Fitting a Nanobody to a Mycobacterial NfeD-like Domain

The surface this nanobody covers consists of several beta strands, flanked by a short helix near one end of the chain and a tail at the other. It belongs to an NfeD-like C-terminal domain-containing protein from Mycobacterium. All structures and outcomes described here are computed, and none is measured in an experiment.

Target sequence: MSDALAIGCVGKLVVATRGDRGPGEVLVTVRGSKETFLAWSDDPLPKGSMVLVVETRGGRTVVVEPWNE

Starting nanobody: DVQLVESGGGLVQPGGSLRLSCAASGFTLDDYNMGWFRQAPGKEREFIGAIQRGGSTAYYAVSEKGRFTISRDNSKNTLYLQMNSLRPEDTAVYYCAAVEEVDGGGLFRGADYWGQGTLVTVSS

This is the structural model for those sequences.
Amino acid sequence: MSDALAIGCVGKLVVATRGDRGPGEVLVTVRGSKETFLAWSDDPLPKGSMVLVVETRGGRTVVVEPWNE
Amino acid sequence: DVQLVESGGGLVQPGGSLRLSCAASGFTLDDYNMGWFRQAPGKEREFIGAIQRGGSTAYYAVSEKGRFTISRDNSKNTLYLQMNSLRPEDTAVYYCAAVEEVDGGGLFRGADYWGQGTLVTVSS
């Protein structure tokens, strides 16, 4: 359950998301360490987007929402 | 001096409702990203939700969506957490936190300010 600590973290997409067609990748800082997760979002979000982690799905996979837009 | 002071905690029955307040002094609450967290005994501090500085958009952990509502009253410099349909597993100390900047690392990389917490007990 270490992935659960990512919930509430804001990170930056290093790989764009493709909505329901596929995940991107988000880089977040969790307990002082930079971590990369597979990231799903409802709508496609481009590389570089700031996103908030709102759910974990196991397997280093998270659900994100756009932060600041 | 900068302070965040939570209030409104107490004993409530399962299915009940409670509104928590987080009064800020020494800074303008609207200039900060604000969050609510909770910590049950023996567990990690858990994110509940956040509201962005300067805006009205609130975000929630998926597990809490639909039961909890975050709001801000800038005229009173106060953040609120409305909790409905409370369950025994919601028993925890509830904290508010303020984060000045988010620069691509975690939202609460070390929040700038934390409140002292307010205890919510949902009877079992």
């Amino acid at each position: 359950m270490s992935d659960a600590l990512a919930i509430g973290c804001v990170g930056k997409l290093v790989v764009a998301t493709r909505g329901d067609r596929g995940p991107g990748e988000v880089l977040v800082t969790v307990r002082g360490s930079k971590e990369t997760f597979l990231a799903w979002s409802d709508d496609p979000l481009p590389k570089g987007s700031m996103v908030l982690v709102v759910e974990t799905r196991g397997g280093r996979t998270v659900v994100v929402e756009p932060w600041n837009e | 001096d900068v302070q965040l002071v939570e209030s409104g905690g107490g004993l409530v029955q399962p299915g009940g409702s409670l509104r928590l307040s987080c009064a800020a002094s020494g800074f303008t609450l609207d200039d900060y990203n604000m969050g609510w967290f909770r910590q049950a005994p023996g567990k990690e501090r858990e994110f509940i939700g956040a509201i962005q500085r300067g805006g009205s958009t609130a975000y929630y952990a998926v597990s809490e969506k639909g039961r909890f509502t975050i709001s801000r009253d800038n005229s009173k410099n106060t953040l609120y957490l409305q909790m409905n349909s409370l369950r025994p597993e919601d028993t925890a100390v509830y904290y508010c936190a303020a984060v000045e900047e988010v620069d691509g690392g975690g939202l609460f990389r070390g929040a700038d300010y934390w409140g002292q917490g307010t205890l919510v007990t949902v009877s079992s």

Numbering runs sequentially along each chain rather than by an antibody scheme, and residues are the nanobody's unless marked as the target's.

At the start, all three binding loops take part. Asn33 in CDR1 and Gln52 and Tyr59 in CDR2 gather around target Trp67, while Val102 and Gly106 in CDR3 meet target Val10. From the framework, Phe47 rests on target Ile7, Gly8 and Leu52, Val62 pairs its backbone with target Val54, and Glu44 forms a salt bridge with target Arg31. Each variant applies a few swaps to the template, meaning the best design so far, and is compared with it.

Problem: Can the variant with Gly104 to Ala and Leu107 to Ser, both in CDR3, out-bind the starting template?

Solution: Yes, it can, by a large predicted margin, and it becomes the template. Gly104 and Leu107 only graze the target. Ala104 settles against target Gly11 and Lys12, while Ser107 lies on target Cys9 and hydrogen-bonds to the backbone of target Gly8. Phe108 gains a backbone bond to that same glycine, Val102 gains one to target Trp67, and Arg53 forms a salt bridge with target Glu69. A methyl group and a small hydroxyl plausibly let the loop lie close along the strand.

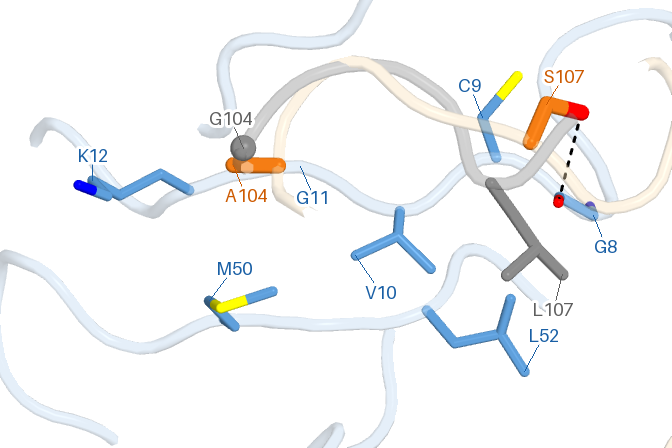
Gly104 to Ala and Leu107 to Ser beside target Gly8 through Lys12, with old side chains gray, new ones orange and target residues blue. In every panel, a dashed line is a polar contact in that particular model; only those that persist from model to model count as bonds in the text.

Problem: Does the CDR3 variant with Asp103 to Ile, Gly106 to Ser and Phe108 to Val show enhanced affinity over the template?

Solution: No, predicted affinity is diminished. Positions 103 and 106 keep their contacts, but Val108 gives up the ring's packing against target Leu52 and Trp67 and the backbone bond to target Gly8. Neighboring CDR3 contacts also go. Valine may be too short to fill the ring's place.

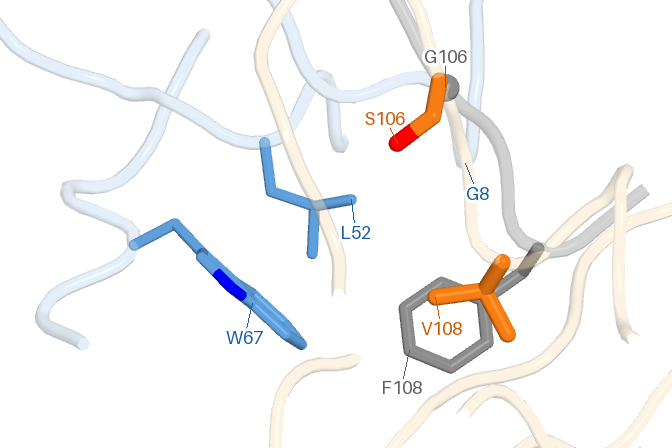
Phe108 to Val and Gly106 to Ser, with target Gly8, Leu52 and Trp67.

Problem: Do Gln52 to Lys in CDR2 and Asp103 to Tyr in CDR3 bring about stronger binding than the template's?

Solution: No, modelled binding weakens. Lys52 stays on target Trp67 and adds a hydrogen bond to the backbone of target Asn68. Tyr103, like the aspartate, only brushes target Val10 and Met50. Meanwhile Val102 loses its bond to target Trp67 and Ala104 leaves target Gly11, which may outweigh the gain.

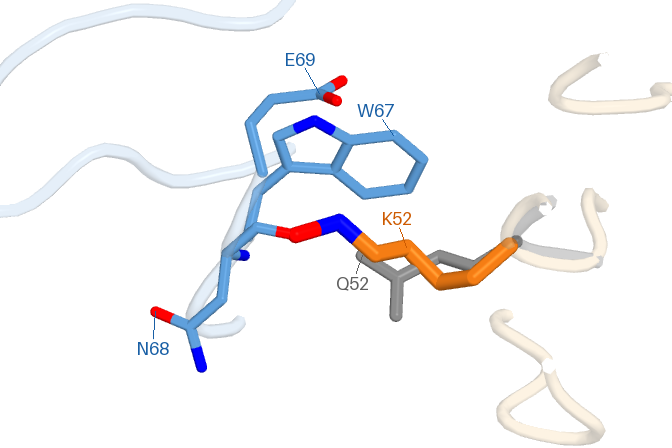
Gln52 to Lys, with target Trp67, Asn68 and Glu69.

Problem: True or false: pairing Gln52 to Lys with Arg109 to Asn in CDR3 changes the template's binding very little.

Solution: False; predicted binding deteriorates sharply. Lys52 again reaches target Asn68. Arg109, however, lies against target Leu5 and hydrogen-bonds to the backbones of target Leu5 and Ile7, and the shorter asparagine hardly reaches either. Glu44 also loses its salt bridge. This end of the interface seems to need a long side chain that donates hydrogen bonds.

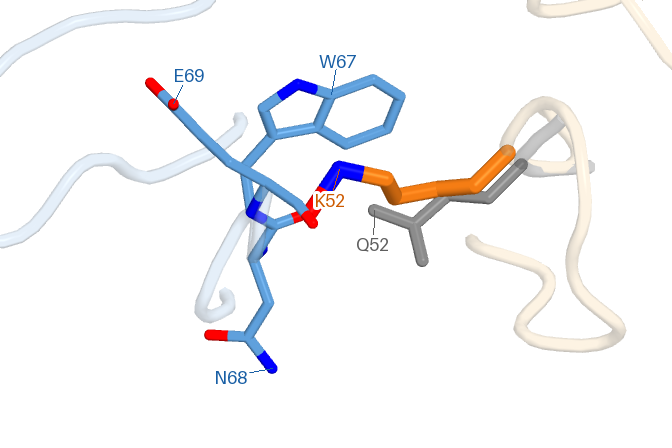
Gln52 to Lys beside target Trp67 through Glu69.

Problem: Can the variant with Gln52 to Lys and Ala104 to Pro out-bind the template?

Solution: No, it falls far short in the prediction. Lys52 adds both a bond to target Asn68 and a salt bridge with target Glu69. Pro104 keeps target Lys12 but trades target Gly11 for Met50, while Val102 and Ser107 lose hydrogen bonds and Phe108 leaves target Leu52. Proline's constrained backbone may bend CDR3 out of shape.

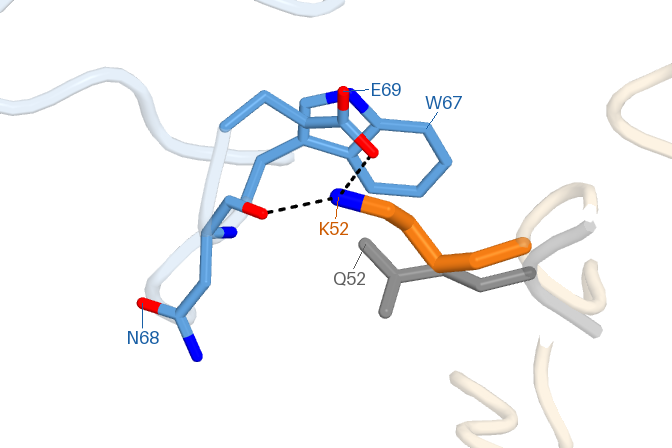
Gln52 to Lys at the target's tail of Trp67, Asn68 and Glu69.

Problem: Does the variant with Gln52 to Lys and, in CDR3, Val102 to Leu show enhanced affinity over the template?

Solution: Yes, computed affinity is enhanced, and both swaps enter the template. Lys52 rests on target Trp67 as glutamine does, and Leu102 keeps valine's contacts with target Val10 and Trp67, backbone bond included. The one addition is a hydrogen bond from Arg109 to the backbone of target Ala4. Leucine may fill the hydrophobic space more fully, but the contacts do not clearly explain the gain.

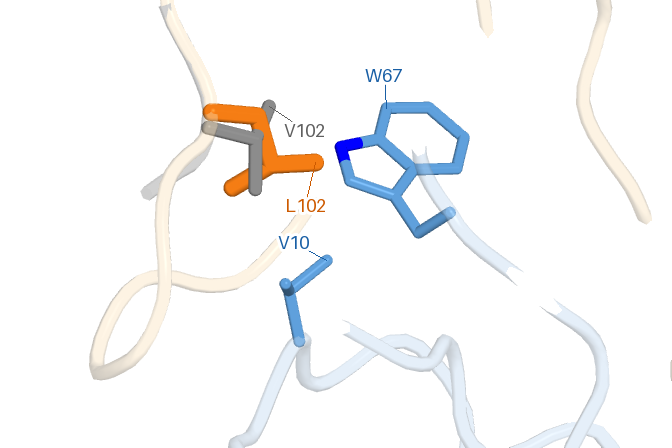
Val102 to Leu, with target Val10 and Trp67.

Problem: Do Met34 to Asn in CDR1, Gly55 to Ser in CDR2 and Asp103 to Tyr bring about stronger binding than the template's?

Solution: No; predicted binding roughly matches the template, which stays. Positions 34 and 55 have no lasting contact before or after. Tyr103 now lies against target Met50 and Glu69, and Ala104 also reaches that methionine. The extra packing brings no net benefit, and the contacts do not say why.

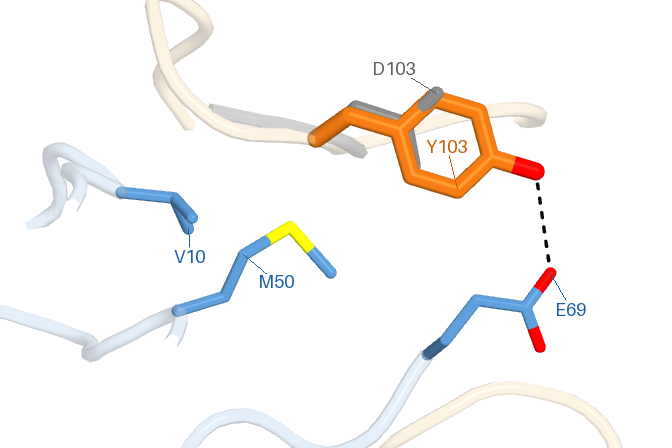
Asp103 to Tyr, with target Val10, Met50 and Glu69.

Problem: True or false: Lys52 to Tyr and Thr57 to Ala in CDR2, with Leu102 to Phe, change the template's binding very little.

Solution: False; modelled binding deteriorates greatly. Tyr52 adds packing against target Asn68, and Ala57 merely skims target Glu69. Phe102 still touches target Val10 and Trp67 but lacks leucine's backbone bond, and Ala104, Ser107 and Phe108 each lose a contact. Two new rings around one tryptophan may crowd CDR3 out of position.

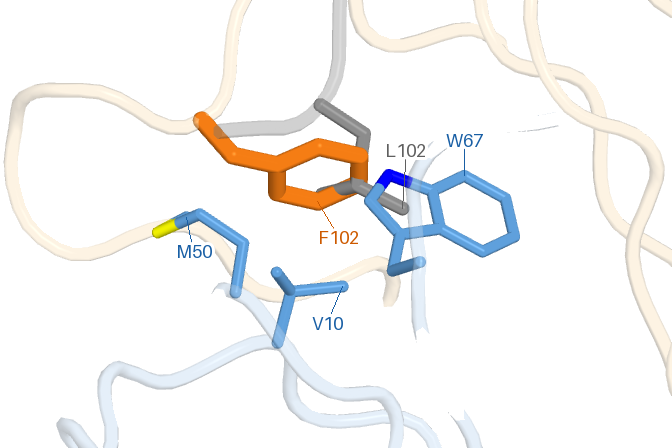
Leu102 to Phe, with target Val10, Met50 and Trp67.

Problem: Can the CDR3 variant with Ala104 to Lys, Ser107 to Thr and Arg109 to Leu out-bind the template?

Solution: No, it is predicted to fall far short. Lys104 loses alanine's seat on target Gly11 and Lys12. Thr107 still touches target Cys9 but drops the bond to target Gly8. Leu109, whose side chain cannot donate hydrogen bonds, releases target Ala4, Leu5 and Ile7. Every swap removes something, so the blame cannot be assigned to just one.

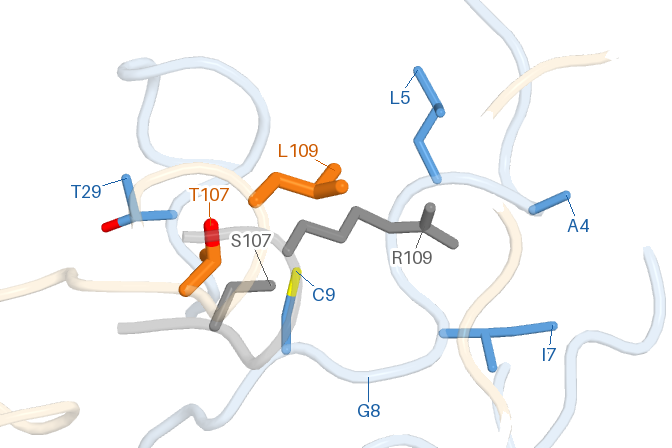
Ser107 to Thr and Arg109 to Leu, with target Ala4, Leu5, Ile7, Gly8 and Cys9.

Problem: Does the variant with Gly106 to Ala and Phe108 to Leu show enhanced affinity over the template?

Solution: No, expected affinity is greatly diminished. Ala106 preserves the backbone bond to target Val10. Leu108 loses target Leu52 and Trp67 and the bond to target Gly8, and Asn33 and Tyr59 shed contacts too. Since valine also misses this patch, it probably calls for a broad, flat ring as well as hydrophobicity, although position 106 changes in both variants.

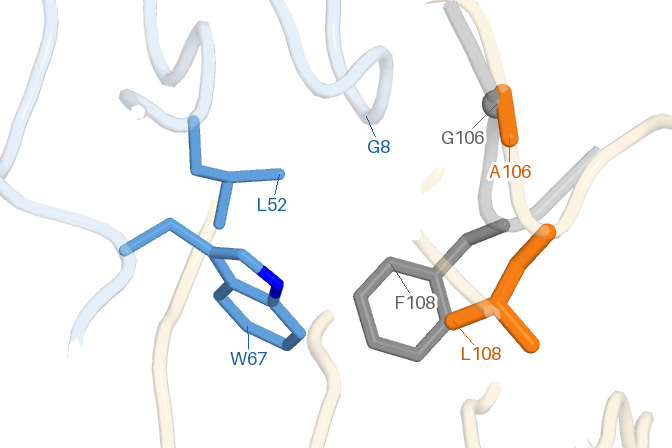
Phe108 to Leu and Gly106 to Ala, with target Gly8, Leu52 and Trp67.

Problem: Do Lys52 to Glu and Ala104 to Gly bring about stronger binding than the template's?

Solution: No, computed binding weakens. Glu52 keeps target Trp67 and adds bonds to the backbones of target Asn68 and Glu69. Without its methyl group, though, position 104 leaves target Gly11 and Lys12, and Leu102, Gly105 and Ser107 all lose hydrogen bonds. Extra contacts at the target's tail apparently cannot make up for a looser CDR3.

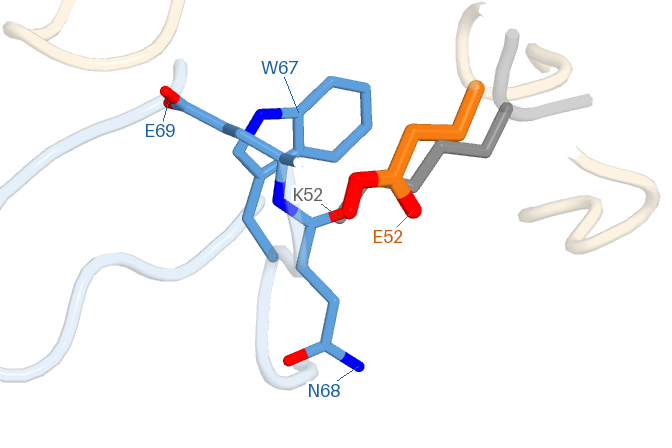
Lys52 to Glu, with target Trp67, Asn68 and Glu69.

Problem: True or false: Tyr59 to Ile in CDR2, with Gly106 to Met and Arg109 to Trp, changes the template's binding very little.

Solution: True, as predicted, and the template stays. Ile59 keeps tyrosine's packing on target Leu52, Glu65 and Trp67, without the bond to target Pro66. Met106 retains the backbone bond to target Val10. Trp109, large and a hydrogen-bond donor like arginine, still bonds to target Leu5 and Ile7, though not to target Ala4. These surviving contacts may explain the tie despite losses at Glu44 and Ser107.

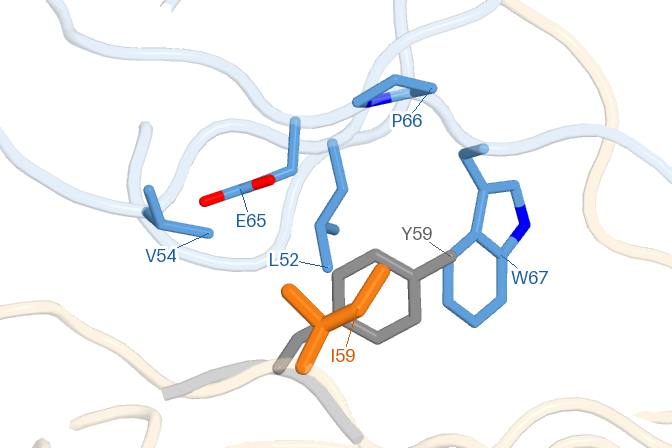
Tyr59 to Ile, with target Leu52, Glu65, Pro66 and Trp67.

Problem: Can the CDR3 variant with Glu101 to Lys, Asp103 to Tyr and Gly110 to Asp out-bind the template?

Solution: Yes, the prediction is that it can, and all three swaps join the template. Tyr103 lies on target Met50 and Glu69, where aspartate makes no firm contact, and Ala104 gains target Met50. Lys101 just reaches target Glu69, while position 110 remains out of contact. Replacing two acidic residues near the target's acidic end may complement the packing, since Tyr103 brings no net gain in its earlier combinations.

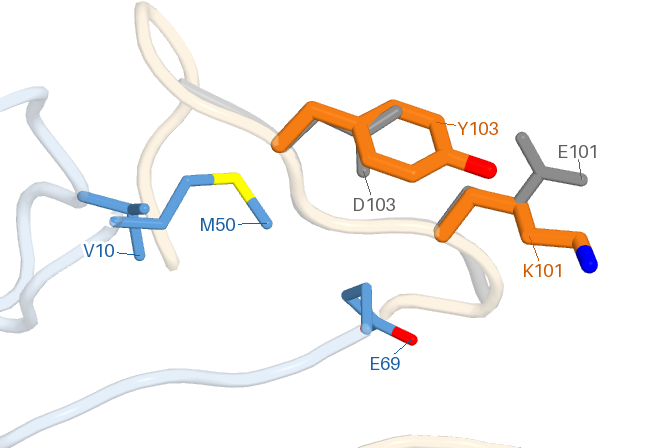
Asp103 to Tyr and Glu101 to Lys, with target Val10, Met50 and Glu69.

Problem: Does the CDR3 variant with Tyr103 to Arg and Gly105 to Ser show enhanced affinity over the template?

Solution: No, modelled affinity is sharply diminished. Ser105 keeps glycine's backbone bond to target Val10. Arg103 loses the ring's packing on target Met50 and Glu69 and forms no salt bridge in return, while Ala104 slips off target Gly11 and Met50. Positive charge seems a poor substitute for the ring, though Ser105 may also strain the loop.

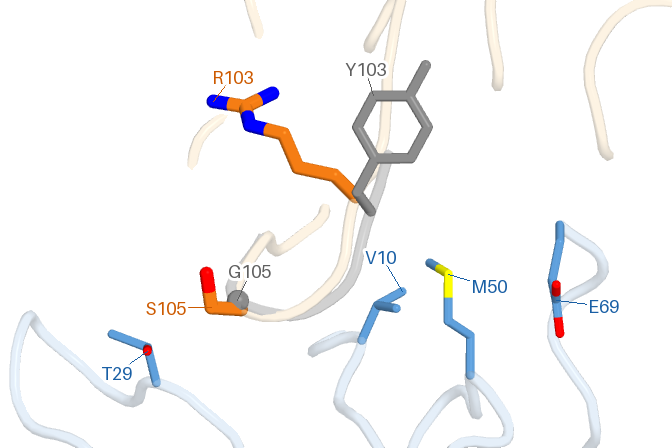
Gly105 to Ser and Tyr103 to Arg, with target Val10, Thr29, Met50 and Glu69.

Problem: Do Arg53 to Asn in CDR2 and Ala104 to Lys bring about stronger binding than the template's?

Solution: No, predicted binding weakens greatly. Neutral Asn53 cannot keep the salt bridge with target Glu69, and Asn33 loses its bond to that residue. Lys104 only grazes target Met50, whereas alanine nestles against target Gly11, Lys12 and Met50. Lysine again looks too long for this spot.

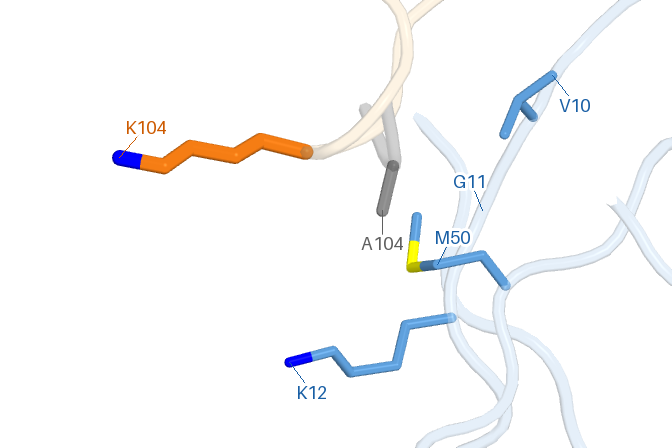
Ala104 to Lys, with target Val10, Gly11, Lys12 and Met50.

Problem: True or false: Leu102 to Val and Ala104 to Pro change the template's binding very little.

Solution: False; computed binding deteriorates badly. Val102 still touches target Val10 and Trp67 but lacks the backbone bond, and Pro104 loses target Gly11. Tyr103 and Phe108 lose packing as well. Valine makes that bond in an earlier template with Ala104, which suggests that proline distorts the loop.

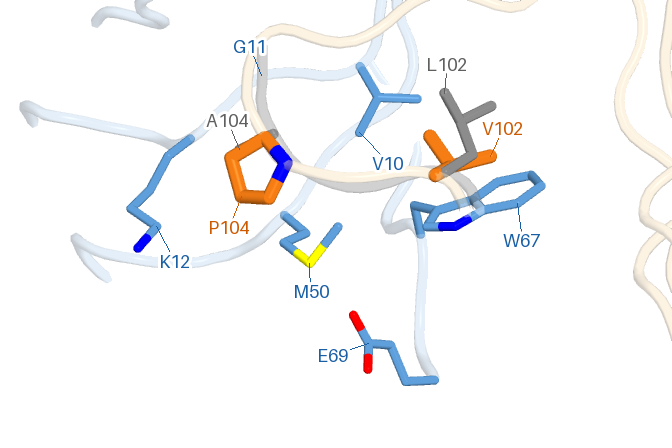
Leu102 to Val and Ala104 to Pro, with target Val10, Gly11, Lys12, Met50 and Trp67.

Problem: Can the variant with Gly106 to Met and Ser107 to Tyr out-bind the template?

Solution: No, its predicted binding falls far short. Met106 keeps the backbone bond to target Val10. Tyr107 stays against target Cys9 but loses serine's bond to target Gly8, and Tyr103 comes off target Met50 and Glu69. Lys65 gains a salt bridge with target Glu65, but this probably cannot offset a bulky ring displacing the loop.

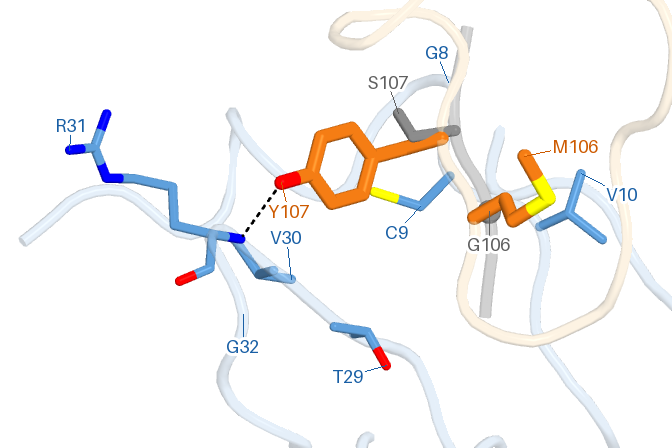
Ser107 to Tyr and Gly106 to Met, with target Gly8 through Val10 and Thr29 through Gly32.

Problem: Does the variant with Tyr103 to Asp, Gly106 to Ser and Arg109 to Gln show enhanced affinity over the template?

Solution: No, expected affinity is much diminished. Asp103 gives up the packing on target Met50 and Glu69, and puts negative charge back near that glutamate. Ser106 keeps its backbone bond. Gln109 holds target Ile7 but loses target Ala4 and Leu5, so the loop appears to loosen at both ends.

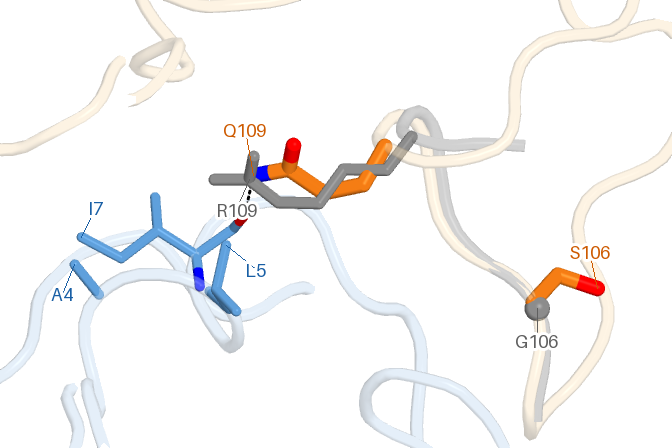
Arg109 to Gln and Gly106 to Ser, with target Ala4, Leu5 and Ile7.

The best design overall carries Gln52 to Lys, Glu101 to Lys, Val102 to Leu, Asp103 to Tyr, Gly104 to Ala, Leu107 to Ser and Gly110 to Asp. It is predicted to bind far better than the start, and its interface is modelled with confidence.

Final nanobody: DVQLVESGGGLVQPGGSLRLSCAASGFTLDDYNMGWFRQAPGKEREFIGAIKRGGSTAYYAVSEKGRFTISRDNSKNTLYLQMNSLRPEDTAVYYCAAVEKLYAGGSFRDADYWGQGTLVTVSS

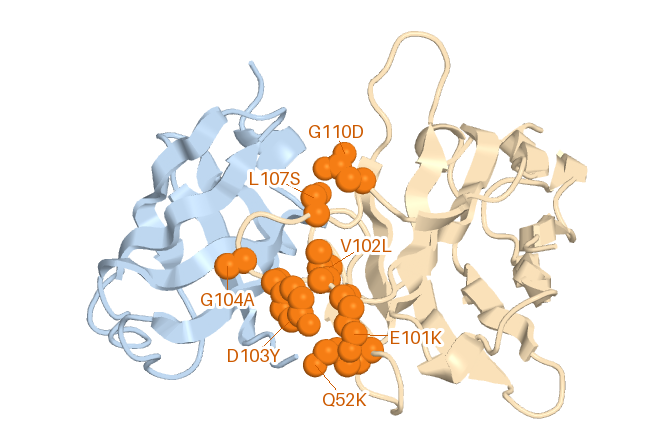
The final complex, with the target pale blue, the nanobody pale orange and side chains that differ from the start as orange spheres.

What does this target want? The swaps come in groups, so preferences at single positions are inferences, but the predictions favor a CDR3 that lies close along target Gly8 through Lys12 and hydrogen-bonds to its backbone. The middle of that loop is best kept small, with alanine at 104, glycines at 105 and 106, and serine at 107, although the backbone bond at 106 survives larger residues. On either side, the predictions favor larger side chains: leucine at 102 against target Val10 and Trp67, tyrosine at 103 on target Met50 and Glu69, phenylalanine at 108 on target Leu52 and Trp67, and a long hydrogen-bond donor such as arginine at 109.

Outside CDR3, they favor Asn33, Lys52 and Tyr59 around target Trp67 and a positive Arg53 beside target Glu69, supported by the framework's Glu44, Phe47 and Val62. They disfavor glycine, proline or lysine at 104, bulk at 107, aliphatic replacements at 108, shorter side chains at 109, and new contacts with the target's tail that come at the cost of CDR3's fit.